# Recognition of an acylphosphatase by a minibinder

The target is an acylphosphatase from a Hyphomicrobiales bacterium of uncertain placement, and the sequence may represent one domain of the protein. Its site comprises several strands, neighbouring loops and flanking helices, with both hydrophobic and charged side chains.

Target sequence: MQGVGYRAWLQREARKRGLKGWVRNRRDGRVEGLLCGPRADIEGMLLLIRRGPPAASVDHVCRRPATEEELALGNGGFSVLRDA

Starting binder, 94 residues: SAVRELGREVVRDLEAAPPSERRKARPLYLRAKDLLAQLDAASDDERAYIERRLRRVLRKLGKMPVKYRFIANVYPTARARARALARRRRELSQ

The two are predicted to dock like this:
């Protein structure tokens, strides 16, 4: 059975934890997103993102505070956005 | 120590945060910086007390809402990852 994509998995895990934000593919093949919520919960989510689901191989995860422009994306929950 | 390293990471992240988030966290941020400086100068007798205080401050900071962007290098298979890294190596070698 073909597995569920990384972005769908990420959305599911973020929603389970009550985190808001979004995730999307970049044209360079990387996955980017925004996580909104308590710092400790975001740190836990980033650990999950680094491990990924069993089907994925995750090399590197970096993070930074969001810019105002990045905050404008999404719609109040945790969304999978169209590719950048 | 683990609490010292976590404290340094949290302080670094706050320094890069948007002004509004940094402003909201400022009292706890300043306290964390002060406690980290005290740890650097602490005697063995003082270290546990200062680490306990720092841990308390970091717990409070950990409860504050923040917004973080992330970027992840994700590959569908180990083979796809290996091919991507080999391509990058060739590009860097020119």
């Amino acid at each position: 059975m073909q597995g569920v994509g990384y972005r769908a998995w990420l959305q599911r895990e973020a929603r389970k934890r009550g985190l808001k934000g979004w995730v999307r593919n970049r044209r360079d093949g990387r996955v980017e997103g925004l996580l909104c919520g308590p710092r400790a919960d975001i740190e836990g989510m980033l650990l999950l993102i680094r491990r990924g689901p069993p089907a994925a191989s995750v090399d590197h995860v970096c993070r930074r505070p969001a810019t105002e422009e990045e905050l404008a994306l999404g719609n109040g929950g945790f969304s999978v956005l169209r590719d950048a | 120590s683990a609490v010292r390293e976590l404290g340094r990471e949290v302080v670094r992240d706050l320094e890069a945060a948007p002004p509004s988030e940094r402003r909201k966290a400022r009292p706890l941020y300043l306290r964390a910086k002060d406690l980290l400086a005290q740890l650097d100068a602490a005697s063995d007798d003082e270290r546990a007390y200062i680490e306990r205080r720092l841990r308390r401050v970091l717990r409070k900071l950990g409860k504050m809402p923040v917004k973080y962007r992330f970027i992840a290098n994700v590959y569908p298979t180990a083979r796809a990852r290996a091919r991507a890294l080999a391509r990058r190596r060739r590009e860097l070698s020119q």

The binder lays a long strand through the site, hydrogen bonding to the target's backbone, while its first and third helices approach target Arg39. All structures and binding outcomes here are computed predictions, with no measurements behind them. Each design mutates the parent sequence, meaning the best binder up to that point, and is compared with it.

## The binder strand and its flanks

In terms of predicted binding, the combination Pro65Phe, Pro76Val and Ala78Asp is a step backward. In the parent sequence, these positions only graze the target, the first at Gly37 and Pro38, the others at Ala55 and Ser57. The variant has no reliable pose to inspect. The prolines may help shape the ends of the strand, but no single mutation can be blamed.

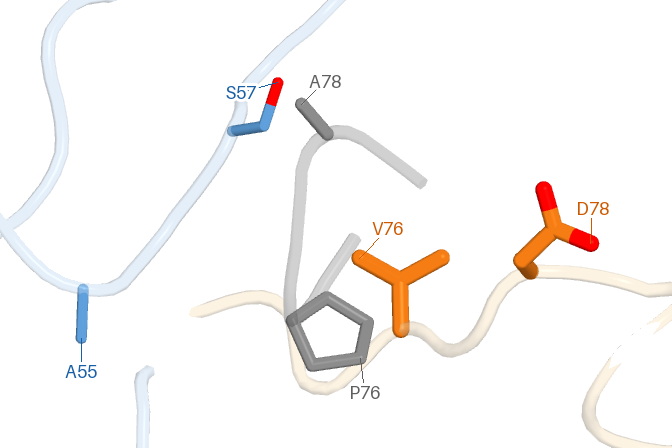
Pro76Val and Ala78Asp near target Ala55 and Ser57, with the variant laid onto the earlier pose, old side chains gray, new ones orange and target residues blue. In every panel, a dashed line is a polar contact in that particular model; the text goes by what most predictions agree on, which may be fewer bonds.

If the binder is mutated by Lys67Arg, it is expected to bind about as strongly. Arginine, like lysine, rests against target Cys36 and Leu71 and keeps the backbone hydrogen bond to target Ala66. Either long side chain seems able to supply this packing, and the parent sequence stands.

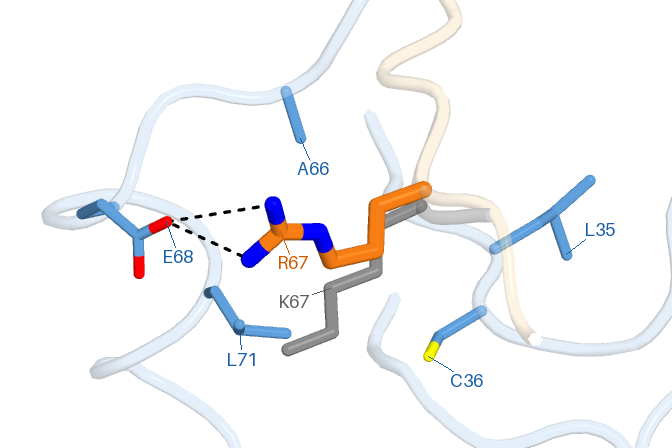
Lys67Arg beside target Cys36, Ala66 and Leu71.

Val74Ile also leaves predicted affinity essentially flat. Valine sits against target Tyr6 and Val31, and the longer isoleucine additionally reaches target Val58. There is evidently room for another methyl group, but the extra contact brings no clear benefit and valine stays.

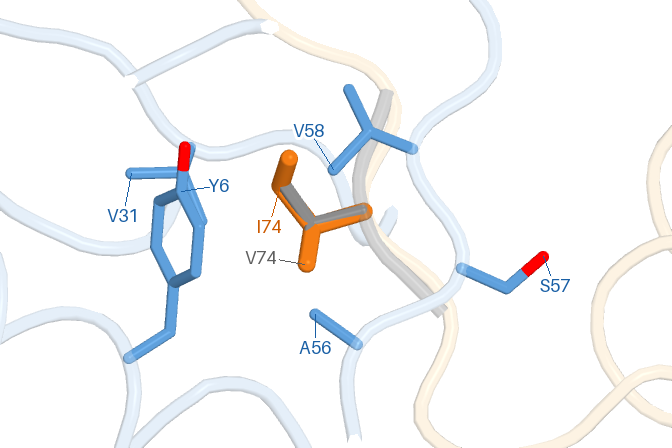
Val74Ile among target Tyr6, Val31 and Val58.

Carrying Leu61Met, Lys67Glu and Arg69Lys, the binder is about unchanged in modelled binding. Position 61 loses its glancing contact with target Arg39. Glu67 keeps the packing of lysine despite the reversed charge, suggesting that its hydrocarbon stem matters more than its tip. Lys69 preserves arginine's salt bridges to target Glu32 and Glu70 and adds contact with target Leu34. None is retained.

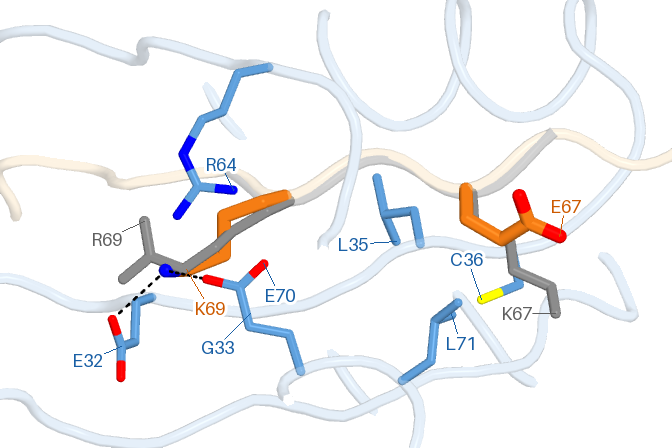
Arg69Lys and Lys67Glu with target Glu32, Cys36, Glu70 and Leu71.

The model suggests that Phe70Glu, Ile71Met and Ala78Thr together leave affinity about where it was, although the pose is different. Binder Phe70 originally nestles among target Leu10, Leu35, Leu46 and Ile49, a hydrophobic pocket ill suited to a charge. Glu70 instead forms salt bridges with target Arg39 and Arg63. Binder Met71 leaves target Arg30 for a surface including Trp22 and Leu34, and position 78 loses its light touch on target Ser57. The new contacts may compensate for the old, but the design is not adopted.

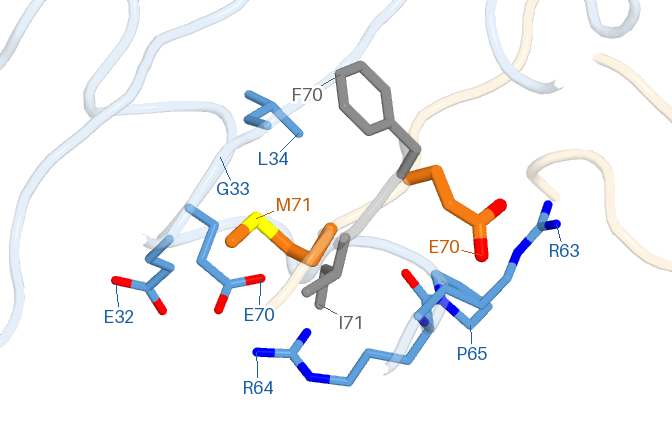
Phe70Glu and Ile71Met near target Leu34, Arg63 and Arg64, with the old binder laid onto the new pose.

## Around target Arg39

For predicted binding, Leu61Asp with Pro65Lys is neither a gain nor a loss. Asp61 turns a marginal contact with target Arg39 into a salt bridge, and Lys65 settles against target Gly37, which proline only brushed. Salt bridges at an interface's edge often barely repay the cost of displacing water, which may apply here. The parent sequence is unchanged.

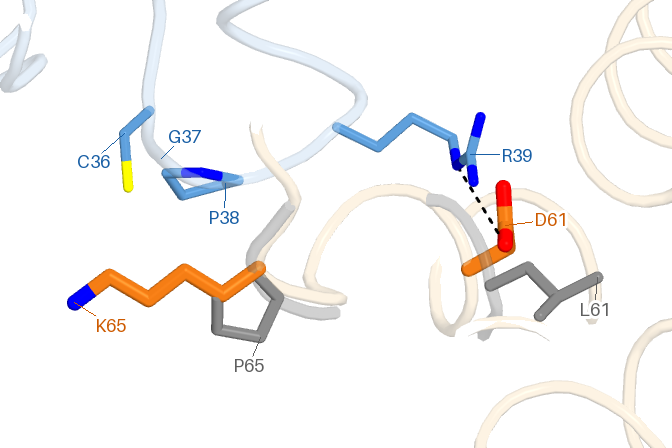
Pro65Lys and Leu61Asp beside target Gly37, Pro38 and Arg39.

With Asp13Glu and Leu14Gln in its first helix, the binder should bind about as strongly as before, by prediction. Glu13 keeps aspartate's salt bridge to target Arg39 but loses the one to target Arg63, while escaping the like charge of target Glu43. Gln14 gives up leucine's packing on target Arg39. These changes may offset one another or simply be minor, and neither mutation is kept.

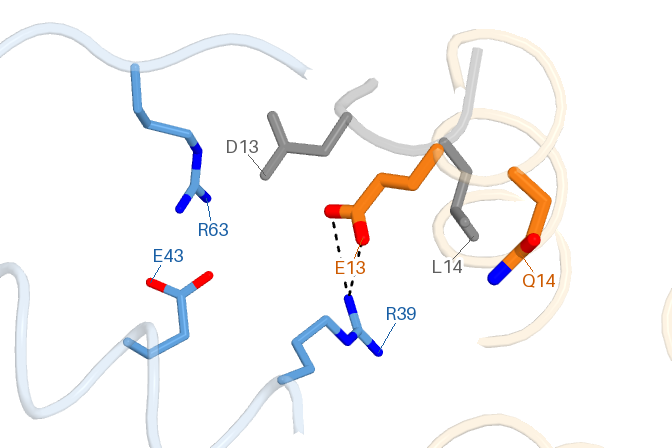
Asp13Glu and Leu14Gln with target Arg39, Glu43 and Arg63.

## Along the paired strands

Lys67Pro raises predicted affinity. Proline preserves lysine's contacts with target Cys36 and Leu71 and the backbone bond to target Ala66, and it also packs against target Leu34 and Ala66. Elsewhere, binder Glu9 gains a salt bridge to target Arg39. Since arginine and glutamate added no packing here, the compact ring plausibly fits this nonpolar patch more closely, and it may also stiffen the strand. This design becomes the parent sequence.

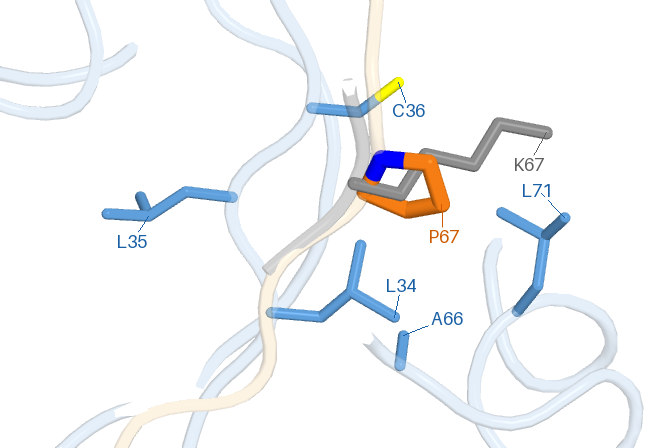
Lys67Pro against target Leu34, Cys36, Ala66 and Leu71.

Bearing Asn73Pro, the binder is neither improved nor impaired in computed binding. Proline still contacts target Arg30 and Asp59 but, lacking an amide hydrogen, loses asparagine's backbone bond to target His60, along with the packing there. New contacts from binder Phe70 and Ala72 to target Val61 may make up the difference. Asparagine stays.

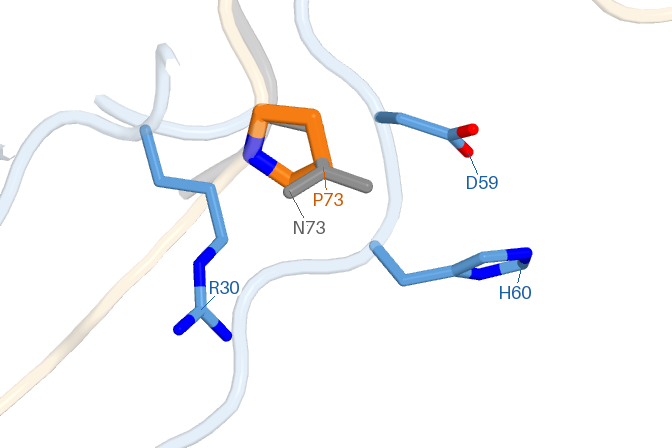
Asn73Pro with target Arg30, Asp59 and His60.

The model suggests that Phe70Tyr leaves affinity far lower than before. The pose shifts, and the ring leaves the pocket of target Leu10, Leu35, Leu46 and Ile49 to lie on target Ile42 and Arg63, with a hydrogen bond to target Arg39. The pocket probably has no room or polar partner for the hydroxyl. Glu70 also left it, at no net predicted cost, but that design had salt bridges and other mutations that might compensate. Phenylalanine is retained.

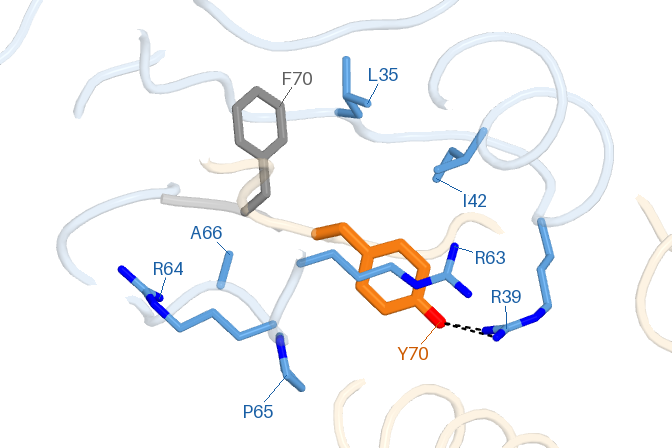
Phe70Tyr near target Arg39, Ile42 and Arg63, with the old binder laid onto the new pose.

## The target's Ile42 face and the rim of the site

In predicted binding, the combination Leu6Phe, Pro67Lys and Tyr68Met is an improvement over the parent sequence. Met68 gives up tyrosine's hydrogen bond to target Arg39 but keeps the backbone bond to target Leu35 and the packing on target Ile42, Arg63, Arg64 and Pro65. Phe6 makes no lasting contact where leucine skimmed target Arg39, and the restored Lys67 loses proline's extra packing. Binder Asp13 regains its salt bridge to target Arg63.

Flexible methionine may fit this surface better than a rigid ring, but the contacts do not clearly explain the gain or assign it to one mutation. All three pass into the parent sequence.

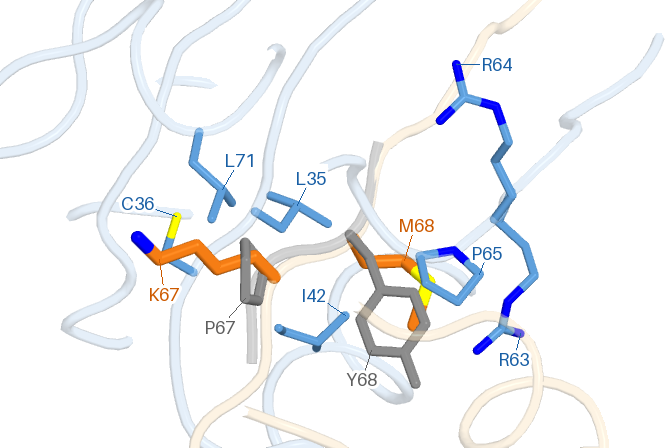
Tyr68Met and Pro67Lys with target Cys36, Ile42, Arg63 and Leu71.

If Thr77Ser is introduced, the binder is expected to hold the target just as strongly. Both side chains sit in a binder loop and only skirt target Ala55 and Ser57, so the lost methyl group seems to have little to do. Threonine remains.

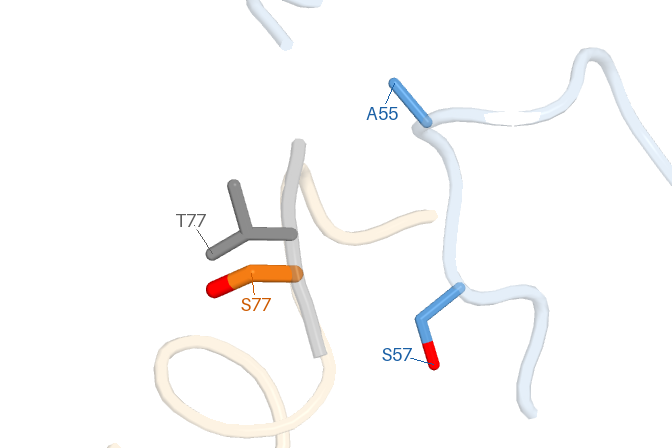
Thr77Ser near target Ala55 and Ser57.

The pair Phe6Tyr and Glu9Gln moves predicted affinity up. Neither position has a stable target contact in the parent sequence, whereas Tyr6 now lies against target Glu43 and Gln9 against target Arg63. Neutral polar side chains may suit this rim of mixed charge, and glutamine removes a negative charge that began close to target Glu43. Their separate contributions are unknown, and both are carried forward.

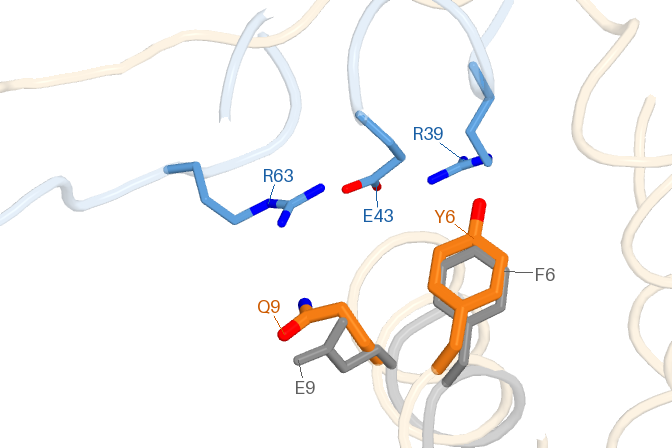
Phe6Tyr and Glu9Gln facing target Arg39, Glu43 and Arg63.

## The hydrophobic pocket and the approach to target Ala40

Carrying Lys67Met, Phe70Met and Pro76Ile, the binder is roughly level with the parent sequence in modelled binding, in a shifted pose. Position 67 moves from target Cys36 and Leu71 to Arg39. Met70 abandons the pocket for target Ile42, Arg63, Arg64 and Pro65, the surface formerly held by binder Met68, as though the strand has slid along. Position 76 remains peripheral, now brushing the target around Val58 instead of Ala55. This alternative fit offers no predicted advantage and is set aside.

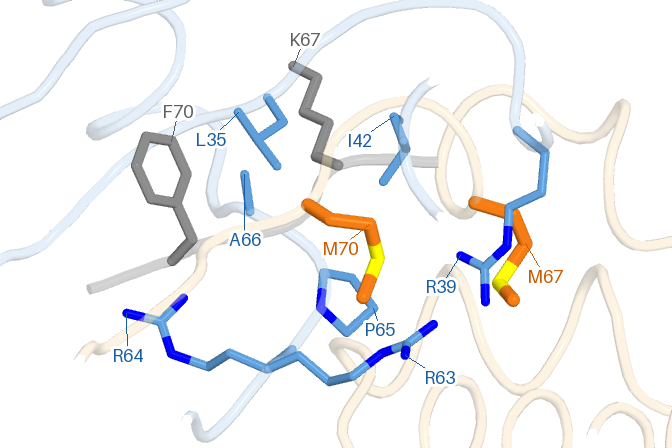
Phe70Met and Lys67Met near target Arg39, Ile42 and Arg63, with the old binder laid onto the new pose.

The model suggests that Gly62Trp with Asn73Phe leaves affinity much lower, and the pose is different. Binder Gly62 makes backbone hydrogen bonds to target Arg39 and Ala40; tryptophan loses them and leans on target Ala40 and Glu43. Phe73 exchanges asparagine's backbone bonds to target Asp59 and His60 for one to target Cys62. Either bulky ring could be responsible, and both are dropped.

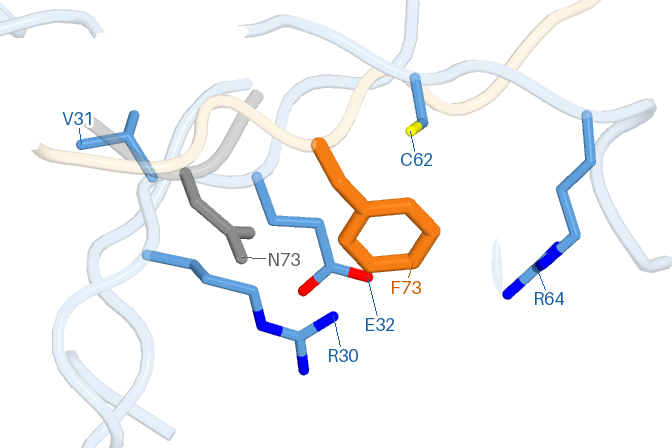
Asn73Phe near target Arg30, Glu32 and Cys62, with the old binder laid onto the new pose.

On its own, Gly62Phe is a step backward in predicted binding. The backbone bonds to target Arg39 and Ala40 survive, and the ring adds packing on both and on target Glu43. However, binder Pro18 loses contact with target Glu68 and Leu71. A large side chain near the end of the third helix may strain the backbone or nudge the binder out of place, which would also fit the tryptophan design. Glycine stays.

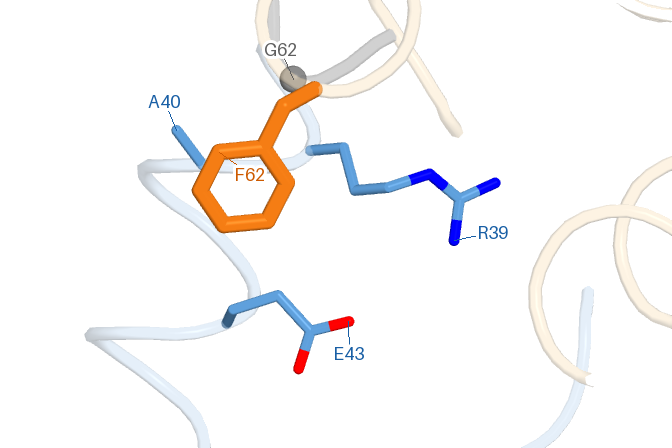
Gly62Phe against target Arg39, Ala40 and Glu43.

## What the target asks of a binder

The best design overall is the one completed by Phe6Tyr and Glu9Gln. It differs from the start by Leu6Tyr, Glu9Gln and Tyr68Met, has a confidently modelled interface, and is predicted to bind far better.

Final sequence: SAVREYGRQVVRDLEAAPPSERRKARPLYLRAKDLLAQLDAASDDERAYIERRLRRVLRKLGKMPVKMRFIANVYPTARARARALARRRRELSQ

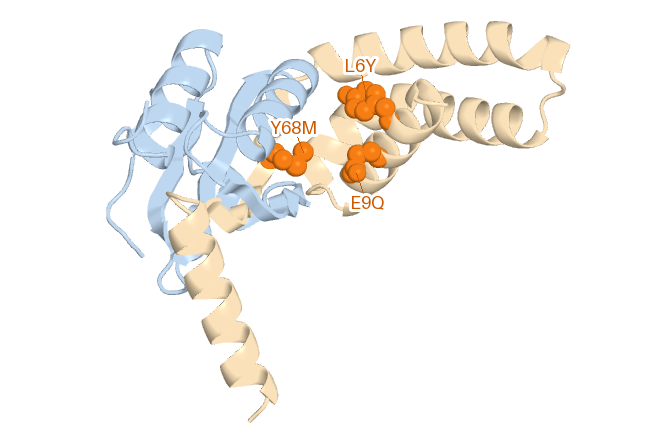
The whole final complex, with the target pale blue, the binder pale orange and side chains that differ from the start as orange spheres.

The predictions favor a binder whose strand, from about position 66 to 75, pairs with the target's backbone. In this pose, binder position 70 calls for phenylalanine, the only residue tried that stays in the hydrophobic pocket. Methionine at 68 covers target Ile42 in the best design, a positive side chain at 69 meets target Glu32 and Glu70, and valine or isoleucine serves at 74. Position 67 accepts either charge, and proline helps there in the one background where it is tried alone.

Around target Arg39, the predictions favor glycine at binder position 62, an acid at 13, and neutral polar residues at 6 and 9, taken as a pair. They argue against tyrosine at 70, aromatic bulk at 62, and the joint replacement of Pro65, Pro76 and Ala78 tried here. An added contact or salt bridge is not in itself a sign of better predicted binding.